# Designing a minibinder against a Chitinophaga barstar-domain protein

The target was a barstar (barnase inhibitor) domain-containing protein from Chitinophaga, and the sequence used may be one domain of it.

Target sequence: MRIIIATDTKDDIRKYSNNINHTLTGKQLDLDEEKFKHFWNSDIVERFYKITGKLIDDFETTIIDDDNDIFNLQKVIEKSTFSLLGSNLKNDLLLLISYARDRKSGIVFFF

Starting design, a 73-residue minibinder: MDLPFGLRLEERDGRLYVSKDGEPKLVIDPEGRLYYIDDPEPPPNLQALIEVFGLSEDEAVEVLIKIRKYQYQ

Backbone model:
Amino acid sequence: MRIIIATDTKDDIRKYSNNINHTLTGKQLDLDEEKFKHFWNSDIVERFYKITGKLIDDFETTIIDDDNDIFNLQKVIEKSTFSLLGSNLKNDLLLLISYARDRKSGIVFFF
Amino acid sequence: MDLPFGLRLEERDGRLYVSKDGEPKLVIDPEGRLYYIDDPEPPPNLQALIEVFGLSEDEAVEVLIKIRKYQYQ
């Protein structure tokens, strides 16, 4: 249902932006309902918006392809407090962000 | 529930409404999307808060985040 993709390349993001039928390739993280609730209760969305002006919302596809925004997302997640059940999610998110940063690519939230 | 900027989240007959001064202005569908109370077309969630209540983007985001936290508690 809800997925997050760190793409293999930044050009992949550009192609998707020009054609929503373009298939993104990269590292994928799937969020079930429980993980999605933990994501929202972690304050990531609010803090990321305050730093970058970009809103990651439900029912939207959100593209984060600016290297500074990806860096700030990483920092927001690193500083976030997750419940005991959400600690694996935090690590999974950080691995996903690292994947994109290593490649200077982008992250797409399909919520 | 009280929301910032004089808004309220109210439940009536299984539907959630965003109201001001006791008057419902937006409705939230069962999936969580915000739309105009008299318009059956799906609205832009954040944009509806801005347009209907005259909020700045920052104010509308604050309201939207609180609505989402209520929905996902």

The target's site had a helical part, including Phe36, Trp40, Glu46 and Tyr49, and a loop running from Leu55 through Asp57, Asp58 and Phe59 to Glu60. The starting binder met it mainly with its second helix. All structures and outcomes here were computed rather than measured, so even plausible effects on binding remain predictions.

## Mutant 1

Binder arginine 33 to proline, in a loop, and valine 61 to alanine, in helix 2, together improved predicted binding. Pro33 lay against target Phe59, as the arginine had. Ala61 kept the valine's contact with target Tyr49 but no longer reached target Leu55, which binder Ile65 now met. Binder Tyr72 lost its packing against target Asp58.

A smaller residue at 61 may have let the helix settle differently, and proline may have stiffened the loop, but neither swap was tested alone. Both were carried into the working design.

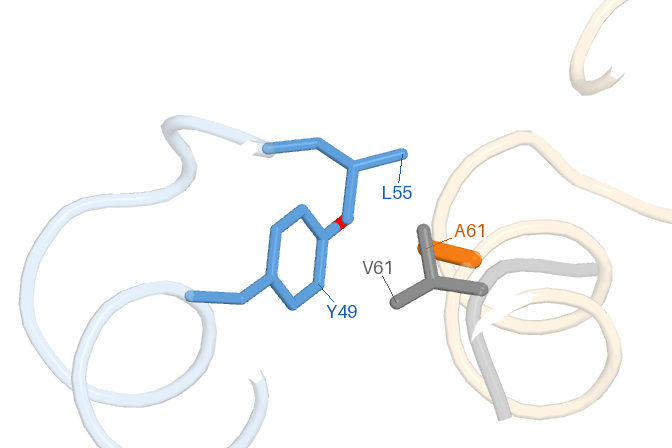
Valine 61 to alanine, with the old side chain gray, the new one orange, and target Tyr49 and Leu55 blue. The close-ups each come from a single predicted structure, whose polar contacts are dashed; the text goes by what most predictions agree on, which may be fewer bonds.

## Mutant 2

Swapping arginine 68 to phenylalanine in the binder's second helix greatly reduced predicted binding. Arg68 had rested against target Trp40 and Phe59 while forming a salt bridge with target Asp57. The mutant could not be placed reliably, so its contacts were unknown. Losing a charge pair with the acidic loop, with nothing to replace it, was a plausible cause.

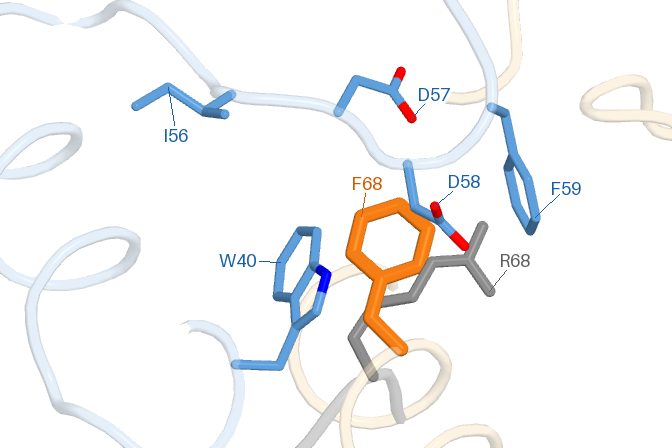
Arginine 68 to phenylalanine beside target Trp40, Asp57, Asp58 and Phe59.

## Mutant 3

With binder arginine 68 changed to glutamine, the mutant scored far below the working design. Gln68 touched target Trp40 and Asp57 and hydrogen-bonded to target Asp58, but lacked arginine's salt bridge and its contact with target Phe59. Binder Lys69 also lost its salt bridges to target Asp43 and Glu46. New packing, including binder Pro44 against target Glu60, apparently could not offset the missing charge pairs.

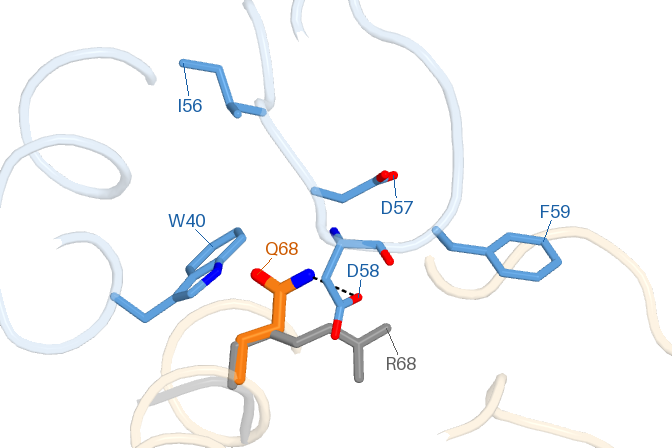
Arginine 68 to glutamine, shown with target Trp40 and Ile56 through Phe59.

## Mutant 4

Binder arginine 68 to tyrosine left predicted binding essentially unchanged. Tyr68 sat against target Trp40 and Asp58 and hydrogen-bonded to target Asp57. Binder Tyr72 gained a hydrogen bond to target Arg2 and packing against target Asp58, while binder Pro33 lost target Phe59.

Tyrosine differs from phenylalanine only by a hydroxyl, which suggested that a ring was tolerated here if a polar link to the acidic loop remained. The working design kept Arg68.

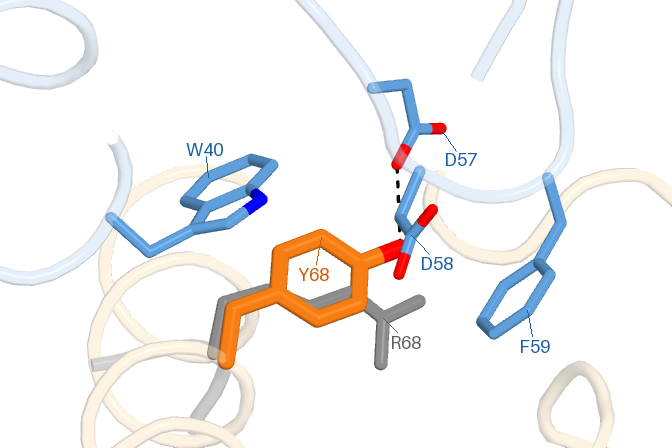
Arginine 68 to tyrosine among target Trp40, Asp57, Asp58 and Phe59.

## Mutant 5

At the binder's C-terminus, glutamine 73 to methionine scored level with the working design. Glutamine had only grazed target Lys37 and Asn41, and methionine grazed Asn41 alone. Such a peripheral side chain probably had little to contribute, and the swap was not kept.

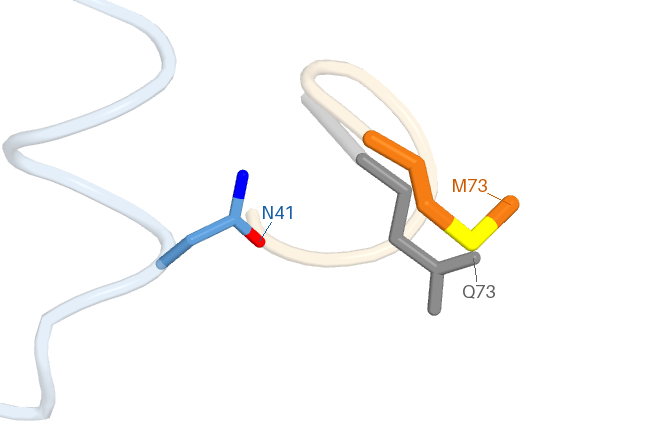
Glutamine 73 to methionine near target Asn41.

## Mutant 6

Binder glutamate 31 to methionine, in a loop, and leucine 64 to asparagine, in helix 2, were together expected to leave affinity about the same. Residue 31 stayed at the fringe, brushing target Phe59 and now also target Glu33. Asn64 replaced leucine's packing against target Asp57 with a hydrogen bond, and binder Arg68 gained contact with target Asp58. The new bond may only have repaid the cost of removing water from its polar partners. Neither swap was kept.

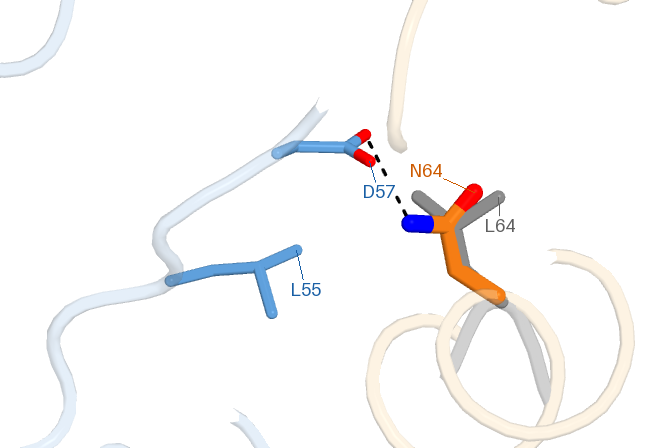
Leucine 64 to asparagine with target Leu55 and Asp57.

## Mutant 7

Predicted binding fell sharply when binder aspartate 58 to lysine was combined with arginine 68 to asparagine, both in helix 2. Binder Asp58 had hydrogen-bonded to target Tyr49, and Arg68 had reached both target Trp40 and Asp57. No dependable model of the complex emerged. Asparagine was probably too short to fill both of arginine's roles, though the lysine may also have contributed.

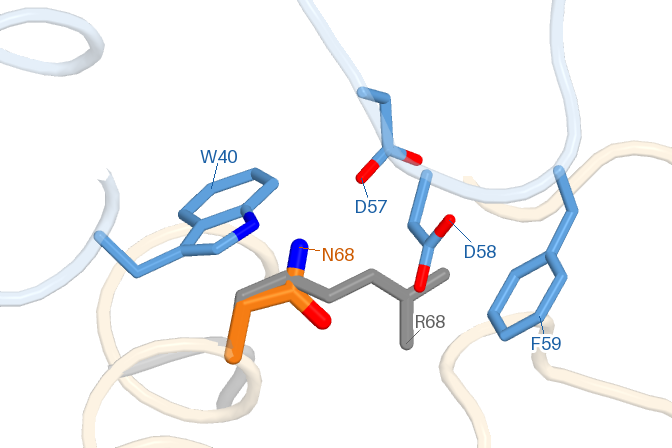
Arginine 68 to asparagine, laid onto the earlier design's pose, with target Trp40, Asp57, Asp58 and Phe59.

## Mutant 8

Near the binder's C-terminus, lysine 69 to isoleucine and glutamine 73 to aspartate together scored far below the working design. The mutant's position on the target was uncertain. Isoleucine could not reproduce the salt bridges from Lys69 to target Asp43 and Glu46, and Asp73 put a charge at a previously marginal position. Both swaps made the binder more negative against an acidic site, a likely penalty that could not be assigned to either alone.

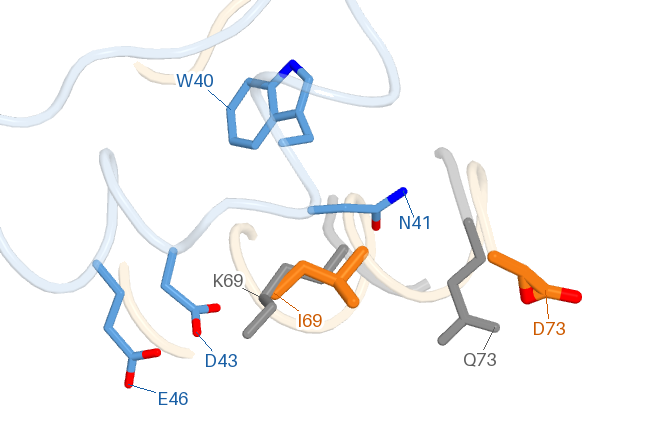
Lysine 69 to isoleucine and glutamine 73 to aspartate, laid onto the earlier design's pose, with target Trp40, Asn41, Asp43 and Glu46.

## Mutant 9

Alanine 61 to tyrosine with arginine 68 to tyrosine, both in binder helix 2, was expected to reduce affinity greatly. No trustworthy binding arrangement was found. Because Tyr68 alone had been neutral in mutant 4, the comparison pointed to Tyr61. Its large ring probably did not fit where alanine had sat against target Tyr49.

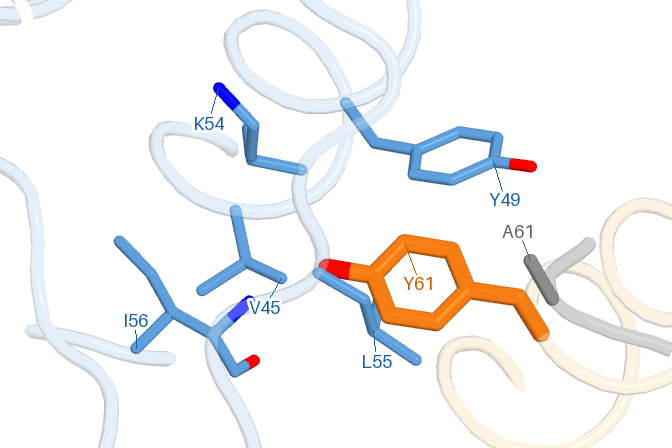
Alanine 61 to tyrosine, laid onto the earlier design's pose, near target Val45, Tyr49 and Leu55.

## Mutant 10

When arginine 68 to phenylalanine was paired with glutamine 71 to lysine in binder helix 2, the modelled interface improved. Phe68 lay against target Trp40, Asp57 and Asp58, giving up arginine's salt bridge and its contact with target Phe59. Lys71 formed a salt bridge with target Asp58, whereas glutamine had made no steady contact. Binder Tyr72 regained packing against that aspartate, although binder Lys69 lost its salt bridges.

Phe68 alone had fared very poorly in mutant 2, so Lys71 made the difference in this setting. The pair seemed to divide arginine's work, with the ring covering target Trp40 and the lysine supplying charge to the acidic loop. Both swaps entered the working design.

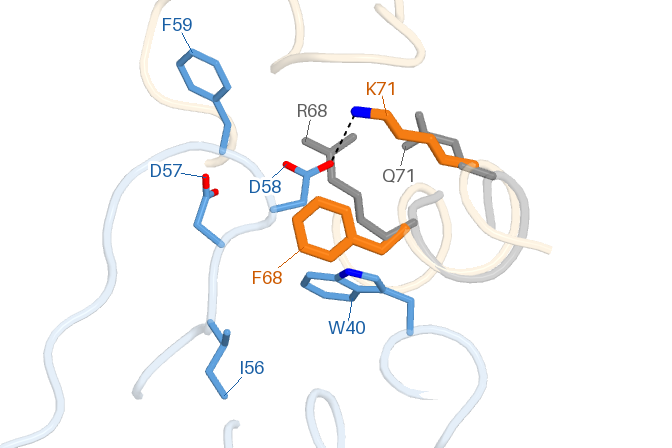
Arginine 68 to phenylalanine and glutamine 71 to lysine, with target Trp40 and Ile56 through Phe59.

## Mutant 11

Phenylalanine 68 to tryptophan and tyrosine 72 to methionine, in binder helix 2, strongly reduced predicted binding. Trp68 still met target Trp40 and Asp58, and it reached target Phe59 and hydrogen-bonded to target Asp57. Met72 touched target Phe36, Lys37 and Trp40, but lost tyrosine's packing and hydrogen bond with target Asp58 and its backbone hydrogen bond with target Asn41. The losses at 72 looked the likelier cause, though the swaps were not separated.

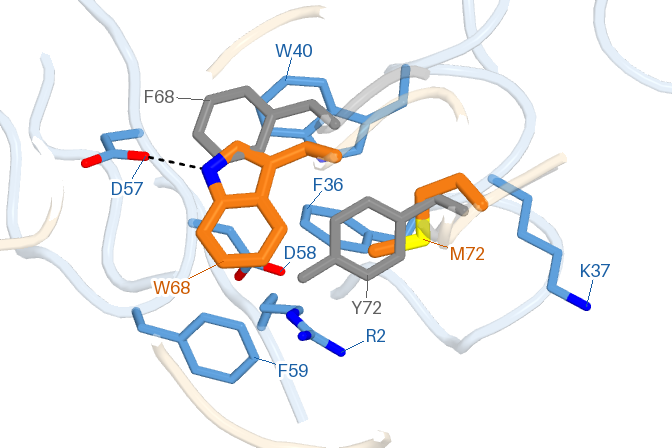
Phenylalanine 68 to tryptophan and tyrosine 72 to methionine, near target Phe36, Lys37, Trp40, Asp57 and Asp58.

## Mutant 12

A binder carrying proline 33 to methionine and tyrosine 72 to arginine scored far below the working design. Pro33 had touched target Phe59, while Tyr72 had combined aromatic packing against target Phe36 and Trp40 with hydrogen bonding. The new complex was too uncertain to interpret. Arginine may have been a poor substitute for the ring, or the loop may have loosened without proline.

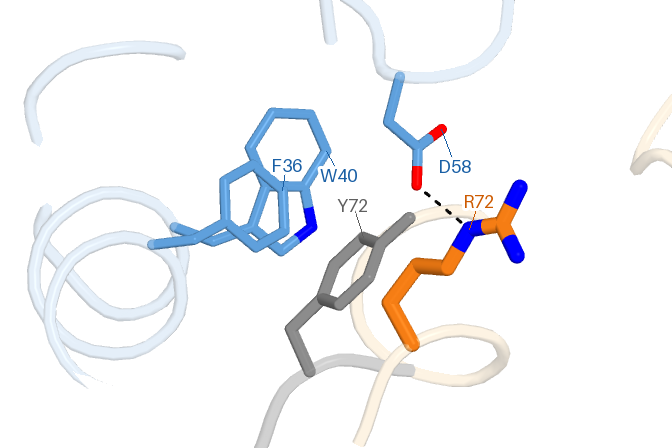
Tyrosine 72 to arginine with target Phe36, Trp40 and Asp58.

## Mutant 13

Binder proline 33 to glutamate, together with phenylalanine 68 to lysine, was expected to reduce affinity severely. Again the binder could not be positioned with confidence. Glutamate would bring negative charge toward target Phe59, which is flanked by acidic residues, and lysine would offer target Trp40 no flat face. Either could have explained the loss.

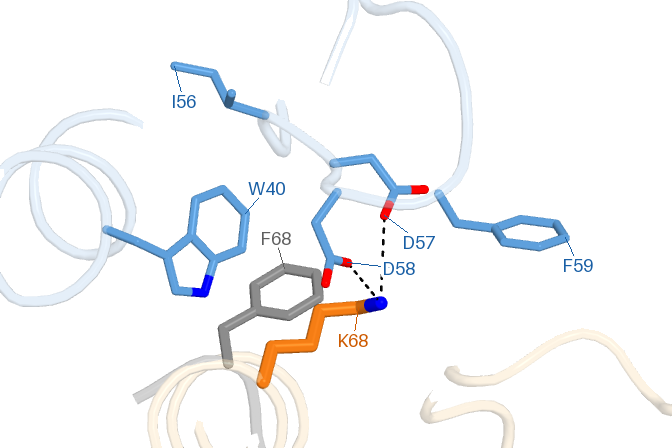
Phenylalanine 68 to lysine beside target Trp40, Asp57, Asp58 and Phe59.

## Mutant 14

With binder proline 44 to aspartate, in a loop, and glutamate 57 to aspartate, in helix 2, the modelled interface deteriorated greatly. Pro44 had rested against target Glu60, and Asp44 now placed a like charge beside it. Binder residue 57 only skimmed target Tyr49 before and after. Repulsion at 44 was the more plausible cause, though it was not isolated, and a new hydrogen bond from binder Tyr72 to target Arg2 did not rescue the mutant.

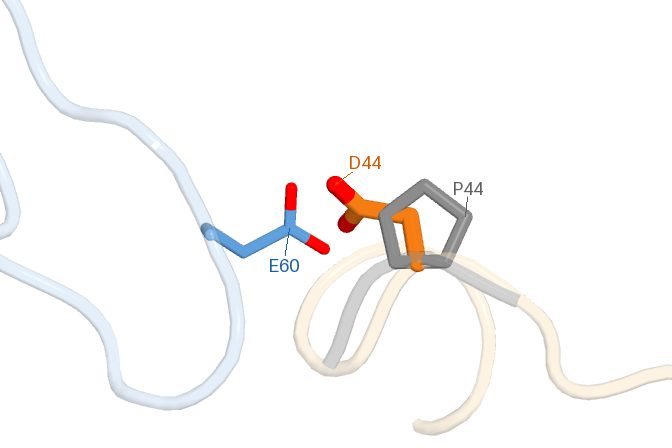
Proline 44 to aspartate next to target Glu60.

## Mutant 15

Leucine 64 to methionine, in binder helix 2, was expected to enhance affinity. Both side chains contacted target Leu55, but with methionine present, binder Phe68 reached it too. The flexible, unbranched chain may have let these hydrophobic residues gather more closely. Met64 joined the working design.

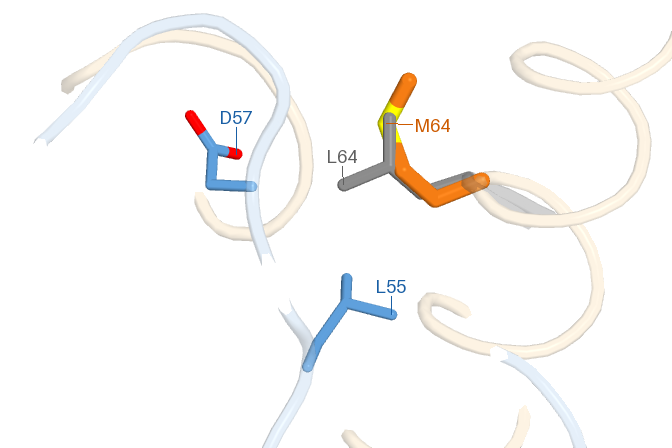
Leucine 64 to methionine with target Leu55 and Asp57.

## Mutant 16

Binder asparagine 45 to lysine, in a loop, and isoleucine 65 to leucine, in helix 2, reduced predicted binding by a wide margin. Asn45 had hydrogen-bonded to target Asp57 and Asp58, whereas Lys45 formed a salt bridge with Asp57 only. Leu65 kept isoleucine's contacts with target Glu46 and Leu55 and added target Val45. The lost hydrogen bonds may have mattered, but the contacts did not clearly explain so large a drop.

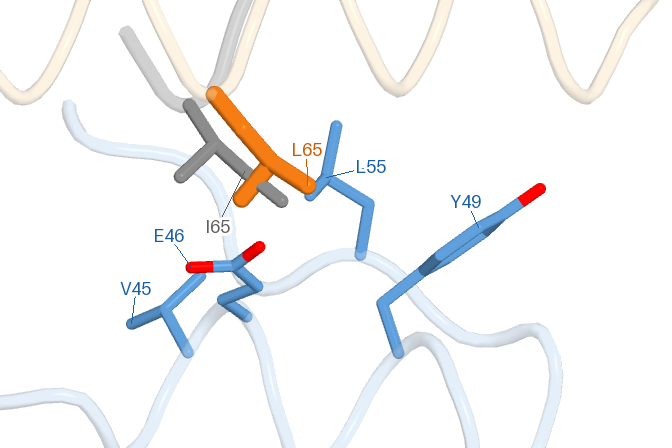
Isoleucine 65 to leucine among target Val45, Glu46, Tyr49 and Leu55.

## The final design

The best design was mutant 15, which scored far above the start. It carried arginine 33 to proline, valine 61 to alanine, leucine 64 to methionine, arginine 68 to phenylalanine and glutamine 71 to lysine, and its complex was predicted with confidence.

Final sequence: MDLPFGLRLEERDGRLYVSKDGEPKLVIDPEGPLYYIDDPEPPPNLQALIEVFGLSEDEAAEVMIKIFKYKYQ

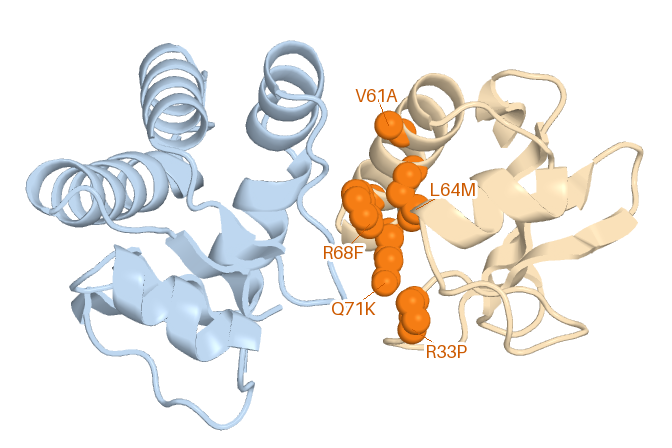
The whole final complex, with the target pale blue, the binder pale orange and side chains that differ from the start as orange spheres.

## What this target wants from a binder

The predictions favored a helix that covered the target's hydrophobic residues while keeping polar links to its acidic loop. On the binder, this meant a small residue at 61 against target Tyr49, and Met64, Ile65 and Phe68 around target Leu55. Binder Phe68 and Tyr72 covered target Trp40, with the tyrosine also reaching target Phe36 and hydrogen-bonding to target Asp58. Phenylalanine at 68 was favored only alongside binder Lys71, which paired with that aspartate. Without the lysine, arginine or tyrosine served far better.

In support, the favored binder had Pro33 and Pro44 against target Phe59, Asn45 bonded to the target loop's aspartates, its own Asp58 bonded to target Tyr49, and Lys69 bonded to the backbone of target Ser42. Swaps to methionine at the binder's fringe positions, 31 and 73, showed no benefit.

The predictions disfavored glutamine at binder position 68 and, at least alongside Tyr68, a bulky ring at 61. Less certainly, because the swaps came in pairs, they also argued against replacing binder Tyr72 or Asn45 and against adding negative charge that faces this acidic site.